# Nanobody variants against a flagellar biosynthesis protein

Target, a flagellar biosynthesis protein from Bacillota: MRINNKPITISNSVIRNSNYQNKNFSNILKEIENNNKVKFSKHAKERIESRKIDFNKEEINKIENALHKAKQKGIKDSLILMNKKAVIANVASKTIITVASENDLTDNIFTNIDGAVII

Starting nanobody, numbered sequentially along the chain: QVQLVESGGGLVQAGGSLRLSCAASGSGIIVIHMGWYRQAPGKQRELVAAITSSGGTNYADSVKGRFTISRGNAKNTVYLQMNSLSVEDTAVYYCAAHVETPLGDPGVYRLRRYWGQGTQVTVSS

The predicted pose of the binder on its target:
Amino acid sequence: MRINNKPITISNSVIRNSNYQNKNFSNILKEIENNNKVKFSKHAKERIESRKIDFNKEEINKIENALHKAKQKGIKDSLILMNKKAVIANVASKTIITVASENDLTDNIFTNIDGAVII
Amino acid sequence: QVQLVESGGGLVQAGGSLRLSCAASGSGIIVIHMGWYRQAPGKQRELVAAITSSGGTNYADSVKGRFTISRGNAKNTVYLQMNSLSVEDTAVYYCAAHVETPLGDPGVYRLRRYWGQGTQVTVSS
């Protein structure tokens, strides 16, 4: 079963350029995962690269806090909506399953979610 | 409790048109997404068209240009205008709604999908 929301187009080309202090986004992802904040699935990493959807440290902290709130409420799989970016995450494992702009959300992405956190 | 009521199905000749309607009701509900799905005999239920509370729409490739989903003036009501129908459009059509419920923390919601009972559309050649 699928959920479809109004699309929001997000371009992350400026965000990737503003991260000029870092040589490689994969190094940023590794740092985030090594700090045990959140994990990114292979699919989510591919979407970040192909759609140029990036997250800075402040955004990751907000996602982790959102996952904590979702866990307290018994949500198992959550949409997290932030700055016209969207993630679908497994709450217990703190794993980002996919990322999109809000405009690119498809019914397949929402088939198994049971909660939402809007940041 | 959320209830969805569909109407407008029936028998139509190929090339004809039908208009389906669906209304979602319930005390204090906030509907963020409504859509139409269909299931032909022996097939899996598939998305036909969907619309968000902000008016964004999405269509299956097989119905683009022929079907139009729209919001009604009545609260939580959607229509599916089906034109240029063919025998391949024969199916039970189900309305679905995604409803959010606050969970106490600001910005934290339960999401649930509710289904209608379905309405039969039969296209004869």
């Amino acid at each position: 079963m699928r959920i479809n929301n109004k699309p929001i187009t997000i371009s992350n080309s400026v965000i990737r350029n503003s991260n000029y202090q870092n040589k490689n986004f994969s190094n940023i992802l590794k740092e985030i995962e090594n700090n045990n904040k959140v994990k990114f699935s292979k699919h989510a990493k591919e979407r970040i690269e192909s759609r140029k959807i990036d997250f800075n440290k402040e955004e990751i902290n907000k996602i982790e806090n959102a996952l904590h709130k979702a866990k307290q409420k018994g949500i198992k799989d959550s949409l997290i909506l932030m700055n016209k970016k969207a993630v679908i995450a497994n709450v217990a494992s703190k794993t980002i399953i996919t990322v999109a702009s809000e405009n690119d959300l498809t019914d397949n992405i929402f088939t198994n979610i049971d909660g939402a956190v809007i940041i | 409790q959320v209830q969805l009521v569909e109407s407008g199905g029936g028998l139509v000749q190929a090339g004809g048109s039908l208009r389906l309607s669906c209304a979602a009701s319930g005390s204090g509900i906030i509907v963020i997404h409504m859509g139409w799905y269909r299931q032909a005999p022996g097939k899996q239920r598939e998305l036909v068209a969907a619309i968000t509370s902000s008016g964004g729409t999405n269509y299956a490739d097989s119905v683009k240009g022929r079907f139009t989903i729209s919001r009604g003036n009545a609260k939580n009501t959607v229509y599916l205008q089906m034109n240029s129908l063919s025998v391949e459009d024969t199916a039970v059509y189900y309305c679905a709604a995604h409803v959010e419920t606050p969970l106490g923390d600001p910005g934290v919601y339960r999401l649930r999908r509710y289904w209608g009972q379905g309405t039969q559309v039969t296209v004869s050649s």

All structures were computed rather than measured, and every statement about binding is a prediction drawn from scoring a modeled interface.

Round 1. The swap Y109->N replaced a CDR3 tyrosine that lay against target I118 and shared a backbone hydrogen bond with target A116. Predicted affinity decreased sharply. The variant could not be placed reliably on the target, perhaps because a small, polar asparagine cannot cover I118 as the ring did.

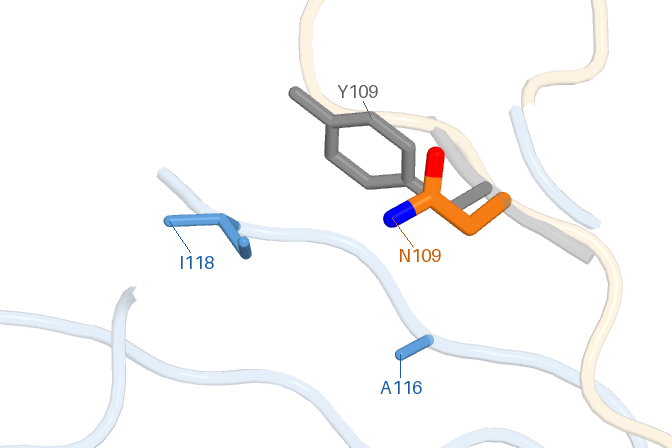
Y109->N beside target A116 and I118, with the old side chain in gray, the new one in orange and target residues in blue. The close-ups each come from a single predicted structure, whose polar contacts are dashed; the text goes by what most predictions agree on, which may be fewer bonds.

Round 2. L103->K changed a CDR3 leucine that touched target K73 and I75 and hydrogen-bonded to K73 through its backbone. The variant was far inferior to the start by the score. Its binding mode was uncertain, but a positive charge probably suited neither K73 nor the nonpolar I75.

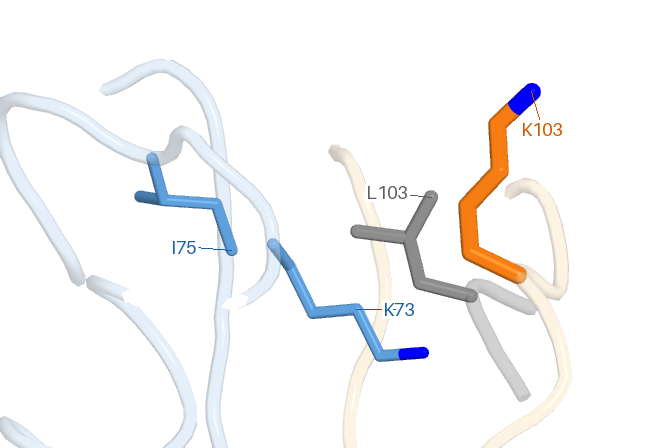
L103->K with target K73 and I75.

Round 3. V108->E altered a CDR3 valine resting against target K69 and V117. The swap was predicted to be very harmful. No dependable complex emerged; the cost of putting a carboxylate against V117 may have outweighed any attraction to the lysine.

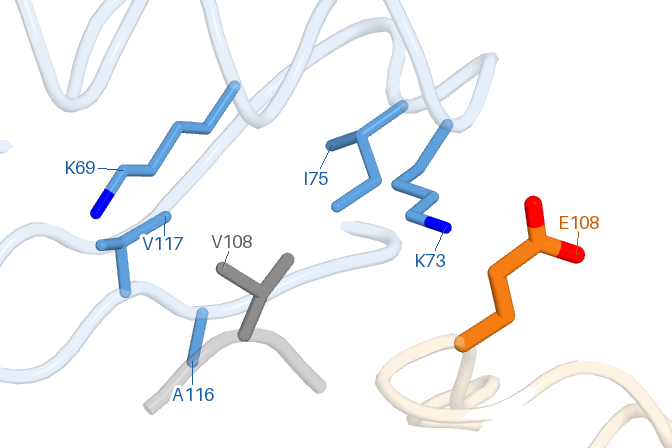
V108->E, overlaid on the earlier design's pose, with target K69, K73, I75, A116 and V117.

Round 4. D105->E + Y109->W + R110->K changed three CDR3 residues. D105 had touched target K73, Y109 had contacted A116 and I118, and R110 had formed a salt bridge with D114 and hydrogen bonds to the K73 and D114 backbones. The combination was computed to be strongly unfavorable. Although each swap preserved chemical class, the model gave no trustworthy arrangement, and no single swap could be blamed.

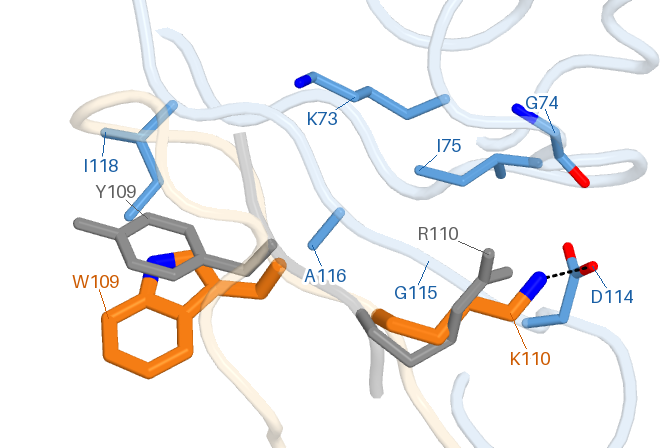
Y109->W + R110->K near target K73, D114, A116 and I118.

Round 5. H98->I + L103->D + R110->V replaced a CDR3 histidine with no stable target contact, the leucine on target K73 and I75, and the arginine paired with target D114. This variant was predicted to bind much more weakly, leaving the start as the best design so far. Its contacts could not be assigned reliably. Loss of the leucine's packing and of the salt bridge may both have contributed.

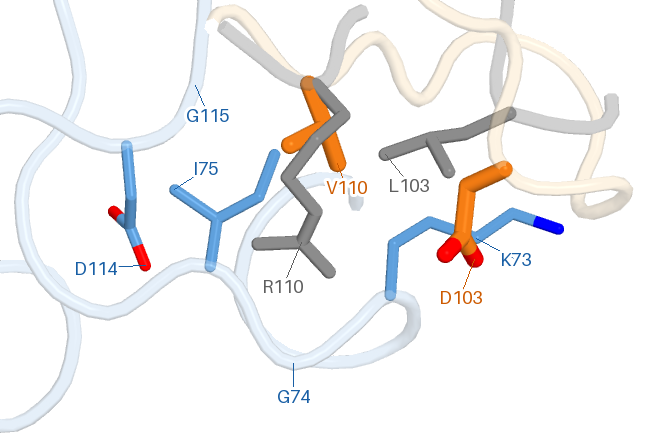
L103->D + R110->V, overlaid on the earlier design's pose, near target K73, I75 and D114.

Round 6. H33->Y changed a CDR1 residue that made no consistent contact with the target. The score was essentially unchanged, and the swap was not kept. The nanobody shifted, with Y33 meeting target T106, D107 and F110 and hydrogen-bonding to the D107 backbone. Binder Y37 also engaged D107, and binder L111 reached F110. These added contacts did not explain the flat result.

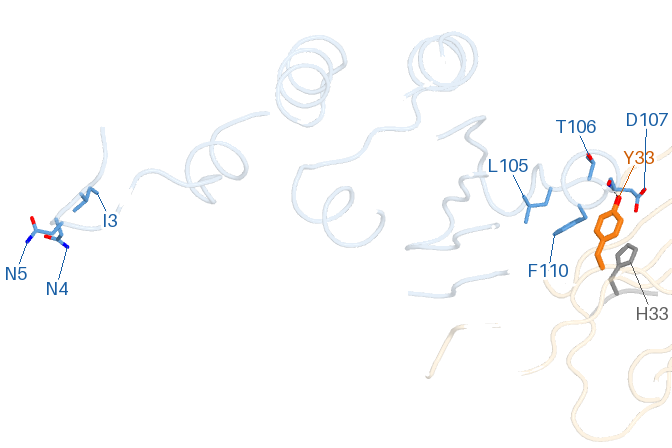
H33->Y with target L105, T106, D107 and F110.

Round 7. H33->E + T52->H + L111->H made one swap in each CDR. H33 and T52 had no steady partners, whereas L111 lay along target I113 to A116 and shared a backbone hydrogen bond with D114. Predicted affinity increased, and this became the best design so far. In a shifted pose, H111 kept the leucine's contacts and H52 met target F110. Binder H98 hydrogen-bonded to the F110 backbone, and binder R113 touched target T111. E33 sat against the like-charged target D107, a probable cost that the other contacts may have outweighed. The three swaps' contributions could not be separated.

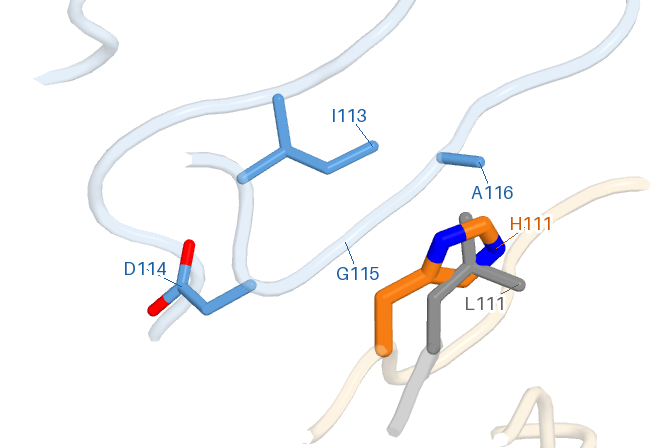
L111->H with target I113, D114, G115 and A116.

Round 8. L103->D, now made alone, replaced the leucine touching target K73 and I75. The variant was inferior by the score to the round 7 design. Aspartate formed a salt bridge with K73 but lost the backbone hydrogen bond and the I75 contact, while binder V108 left target V117. Together with round 2, this suggested that nonpolar packing served position 103 better than either charge.

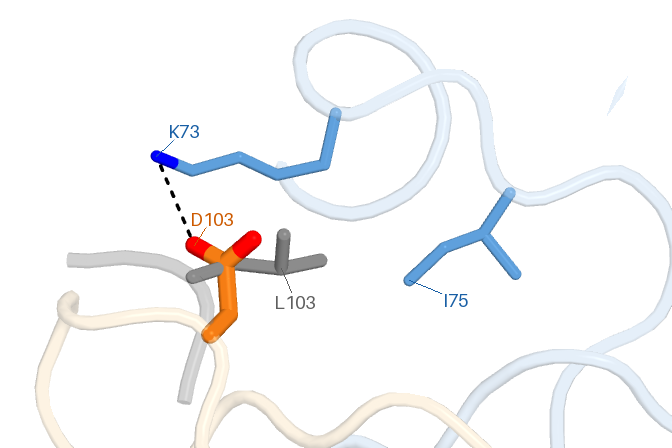
L103->D with target K73 and I75.

Round 9. G107->Y added a side chain to a CDR3 glycine whose backbone hydrogen-bonded to that of target I118. The swap was computed to be highly unfavorable. The complex could not be modeled with confidence, so the cause remained unclear; tyrosine may have been too large for the loop in this design.

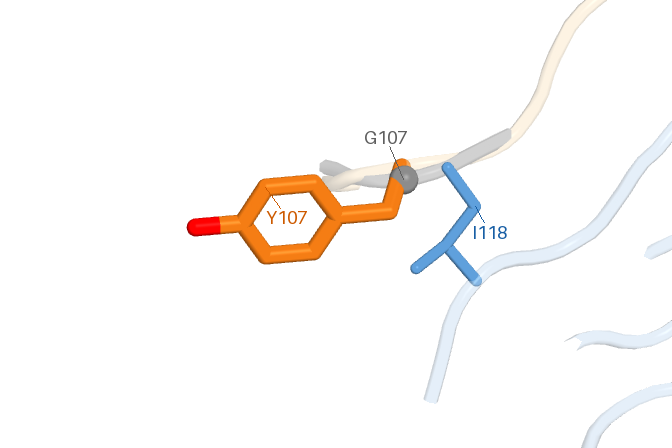
G107->Y beside target I118.

Round 10. E100->L replaced a CDR3 glutamate with no persistent target contact. The variant was predicted to bind more tightly and was carried forward. L100 settled against target A116, binder V108 reached K73, and binder H111 gained a hydrogen bond to the I113 backbone. Meanwhile, H111 left A116, and the round 7 contacts of binder H98 and R113 disappeared. The likely benefit was a nonpolar side chain, in place of a charged one, beside the target's hydrophobic strand.

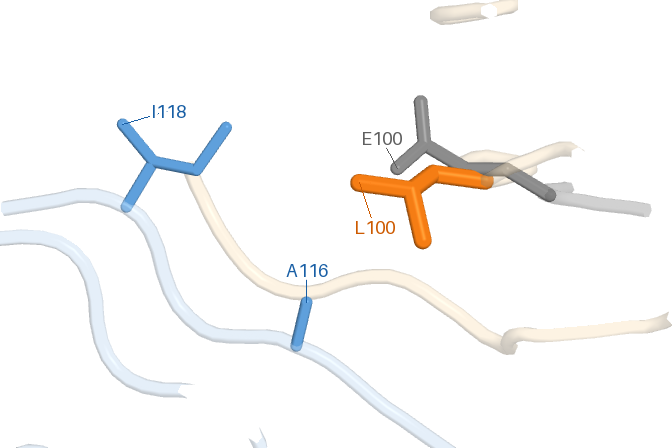
E100->L with target A116 and I118.

Round 11. H52->D exchanged the CDR2 histidine that leaned on target F110. It was predicted to be harmless but offered no gain, and histidine was retained. Aspartate only grazed target L105, suggesting that the histidine's contact with F110 contributed little in this design.

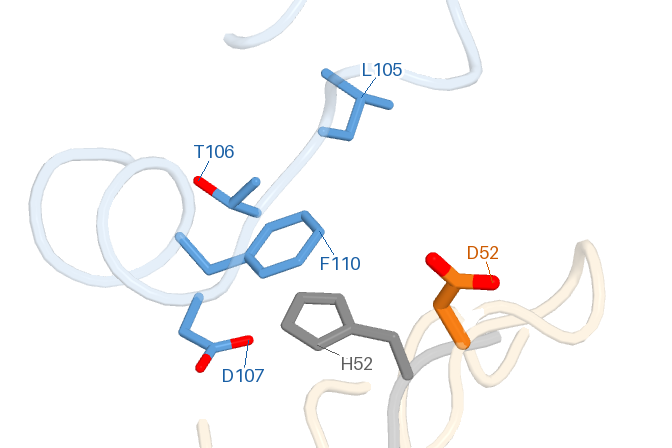
H52->D with target L105, T106, D107 and F110.

Round 12. G107->H changed the glycine paired with the backbone of target I118. Predicted affinity stayed about level, so the round 10 variant remained the best design so far. Histidine preserved the hydrogen bond and added packing against I118, while binder D105 lost touch with target K73. Glycine therefore appeared not to be essential here.

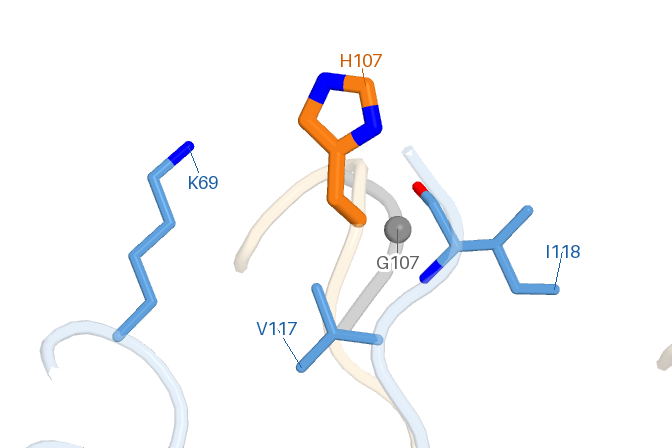
G107->H with target K69, V117 and I118.

Round 13. E33->L replaced the CDR1 glutamate lying close to target D107. The swap was predicted to be helpful and was kept. Leucine nestled against target T106, D107 and F110. Binder H52 traded F110 for target E102, and binder D105 left target K73. Relief of charge repulsion and added nonpolar contact probably both mattered, since tyrosine had touched the same three residues without benefit when it replaced histidine in the starting design.

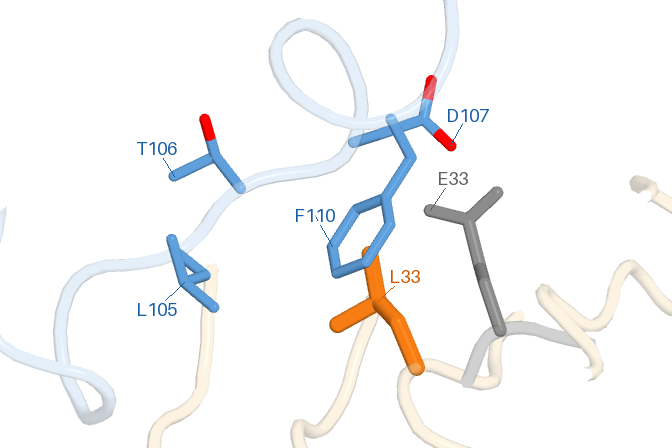
E33->L with target L105, T106, D107 and F110.

Round 14. R113->Y altered a CDR3 arginine that by then formed a salt bridge with target D107. The variant was predicted to bind more weakly than the round 13 design. Tyrosine scarcely reached D107, and renewed contact between binder D105 and target K73 apparently did not make up for the lost charge pair.

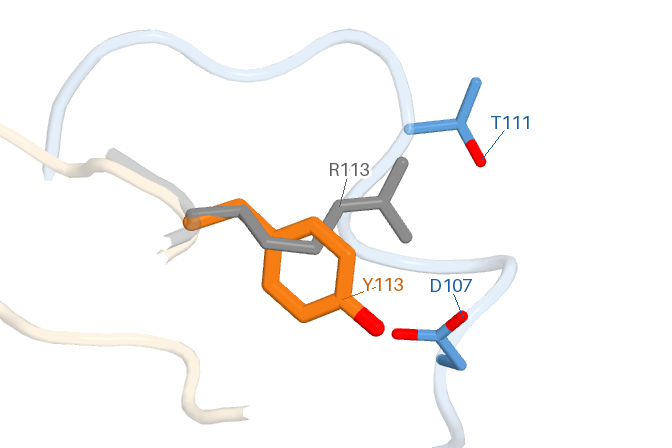
R113->Y with target D107 and T111.

Round 15. G107->L replaced the glycine hydrogen-bonded to target I118. The swap was computed to be roughly neutral and was not adopted. Leucine kept the backbone bond and rested on I118, and binder D105 formed a salt bridge with target K69. As with histidine, extra contact at this position seemed to add little.

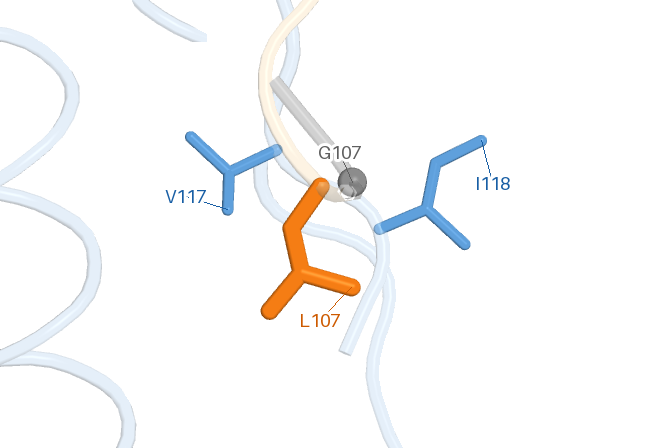
G107->L with target V117 and I118.

The best design overall came from round 13, carried H33->L + T52->H + E100->L + L111->H, and was far superior to the start by the score, with a confidently modeled interface. Its sequence was: QVQLVESGGGLVQAGGSLRLSCAASGSGIIVILMGWYRQAPGKQRELVAAIHSSGGTNYADSVKGRFTISRGNAKNTVYLQMNSLSVEDTAVYYCAAHVLTPLGDPGVYRHRRYWGQGTQVTVSS

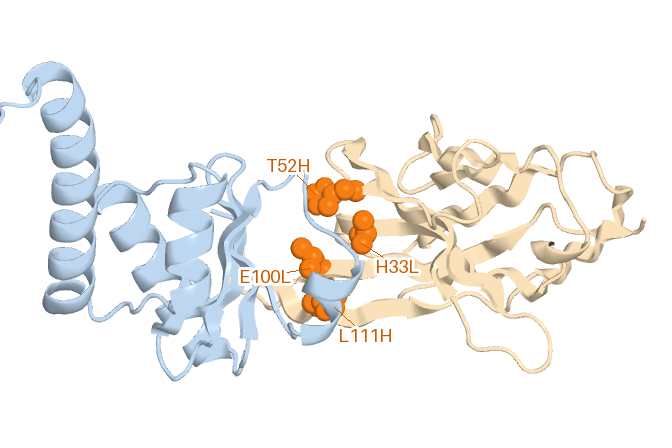
The final complex, with the target in pale blue, the nanobody in pale orange and side chains that differ from the start as orange spheres.

The predictions favored a binder whose CDR3 ran along target D114 to I118, held by backbone hydrogen bonds from binder positions 107, 109 and 111. Nonpolar or aromatic side chains surrounded this pairing: binder L100 on target A116, L103 on K73 and I75, V108 on K69, K73 and V117, and Y109 on A116 and I118. Binder R110 and R113 paired with target D114 and D107, respectively, although only R113 was tested alone. At the target's T106, D107 and F110 patch, leucine was preferred to glutamate at binder position 33, while binder Y37 and H98 supplied hydrogen bonds to D107.

Binder position 52 accepted histidine or aspartate, and position 107 accepted glycine, histidine or leucine, though tyrosine there was strongly disfavored in an earlier design. The predictions argued against either charge at 103, an acid at 33, 100 or 108, a small polar residue in place of Y109, and giving up the salt bridge at 113.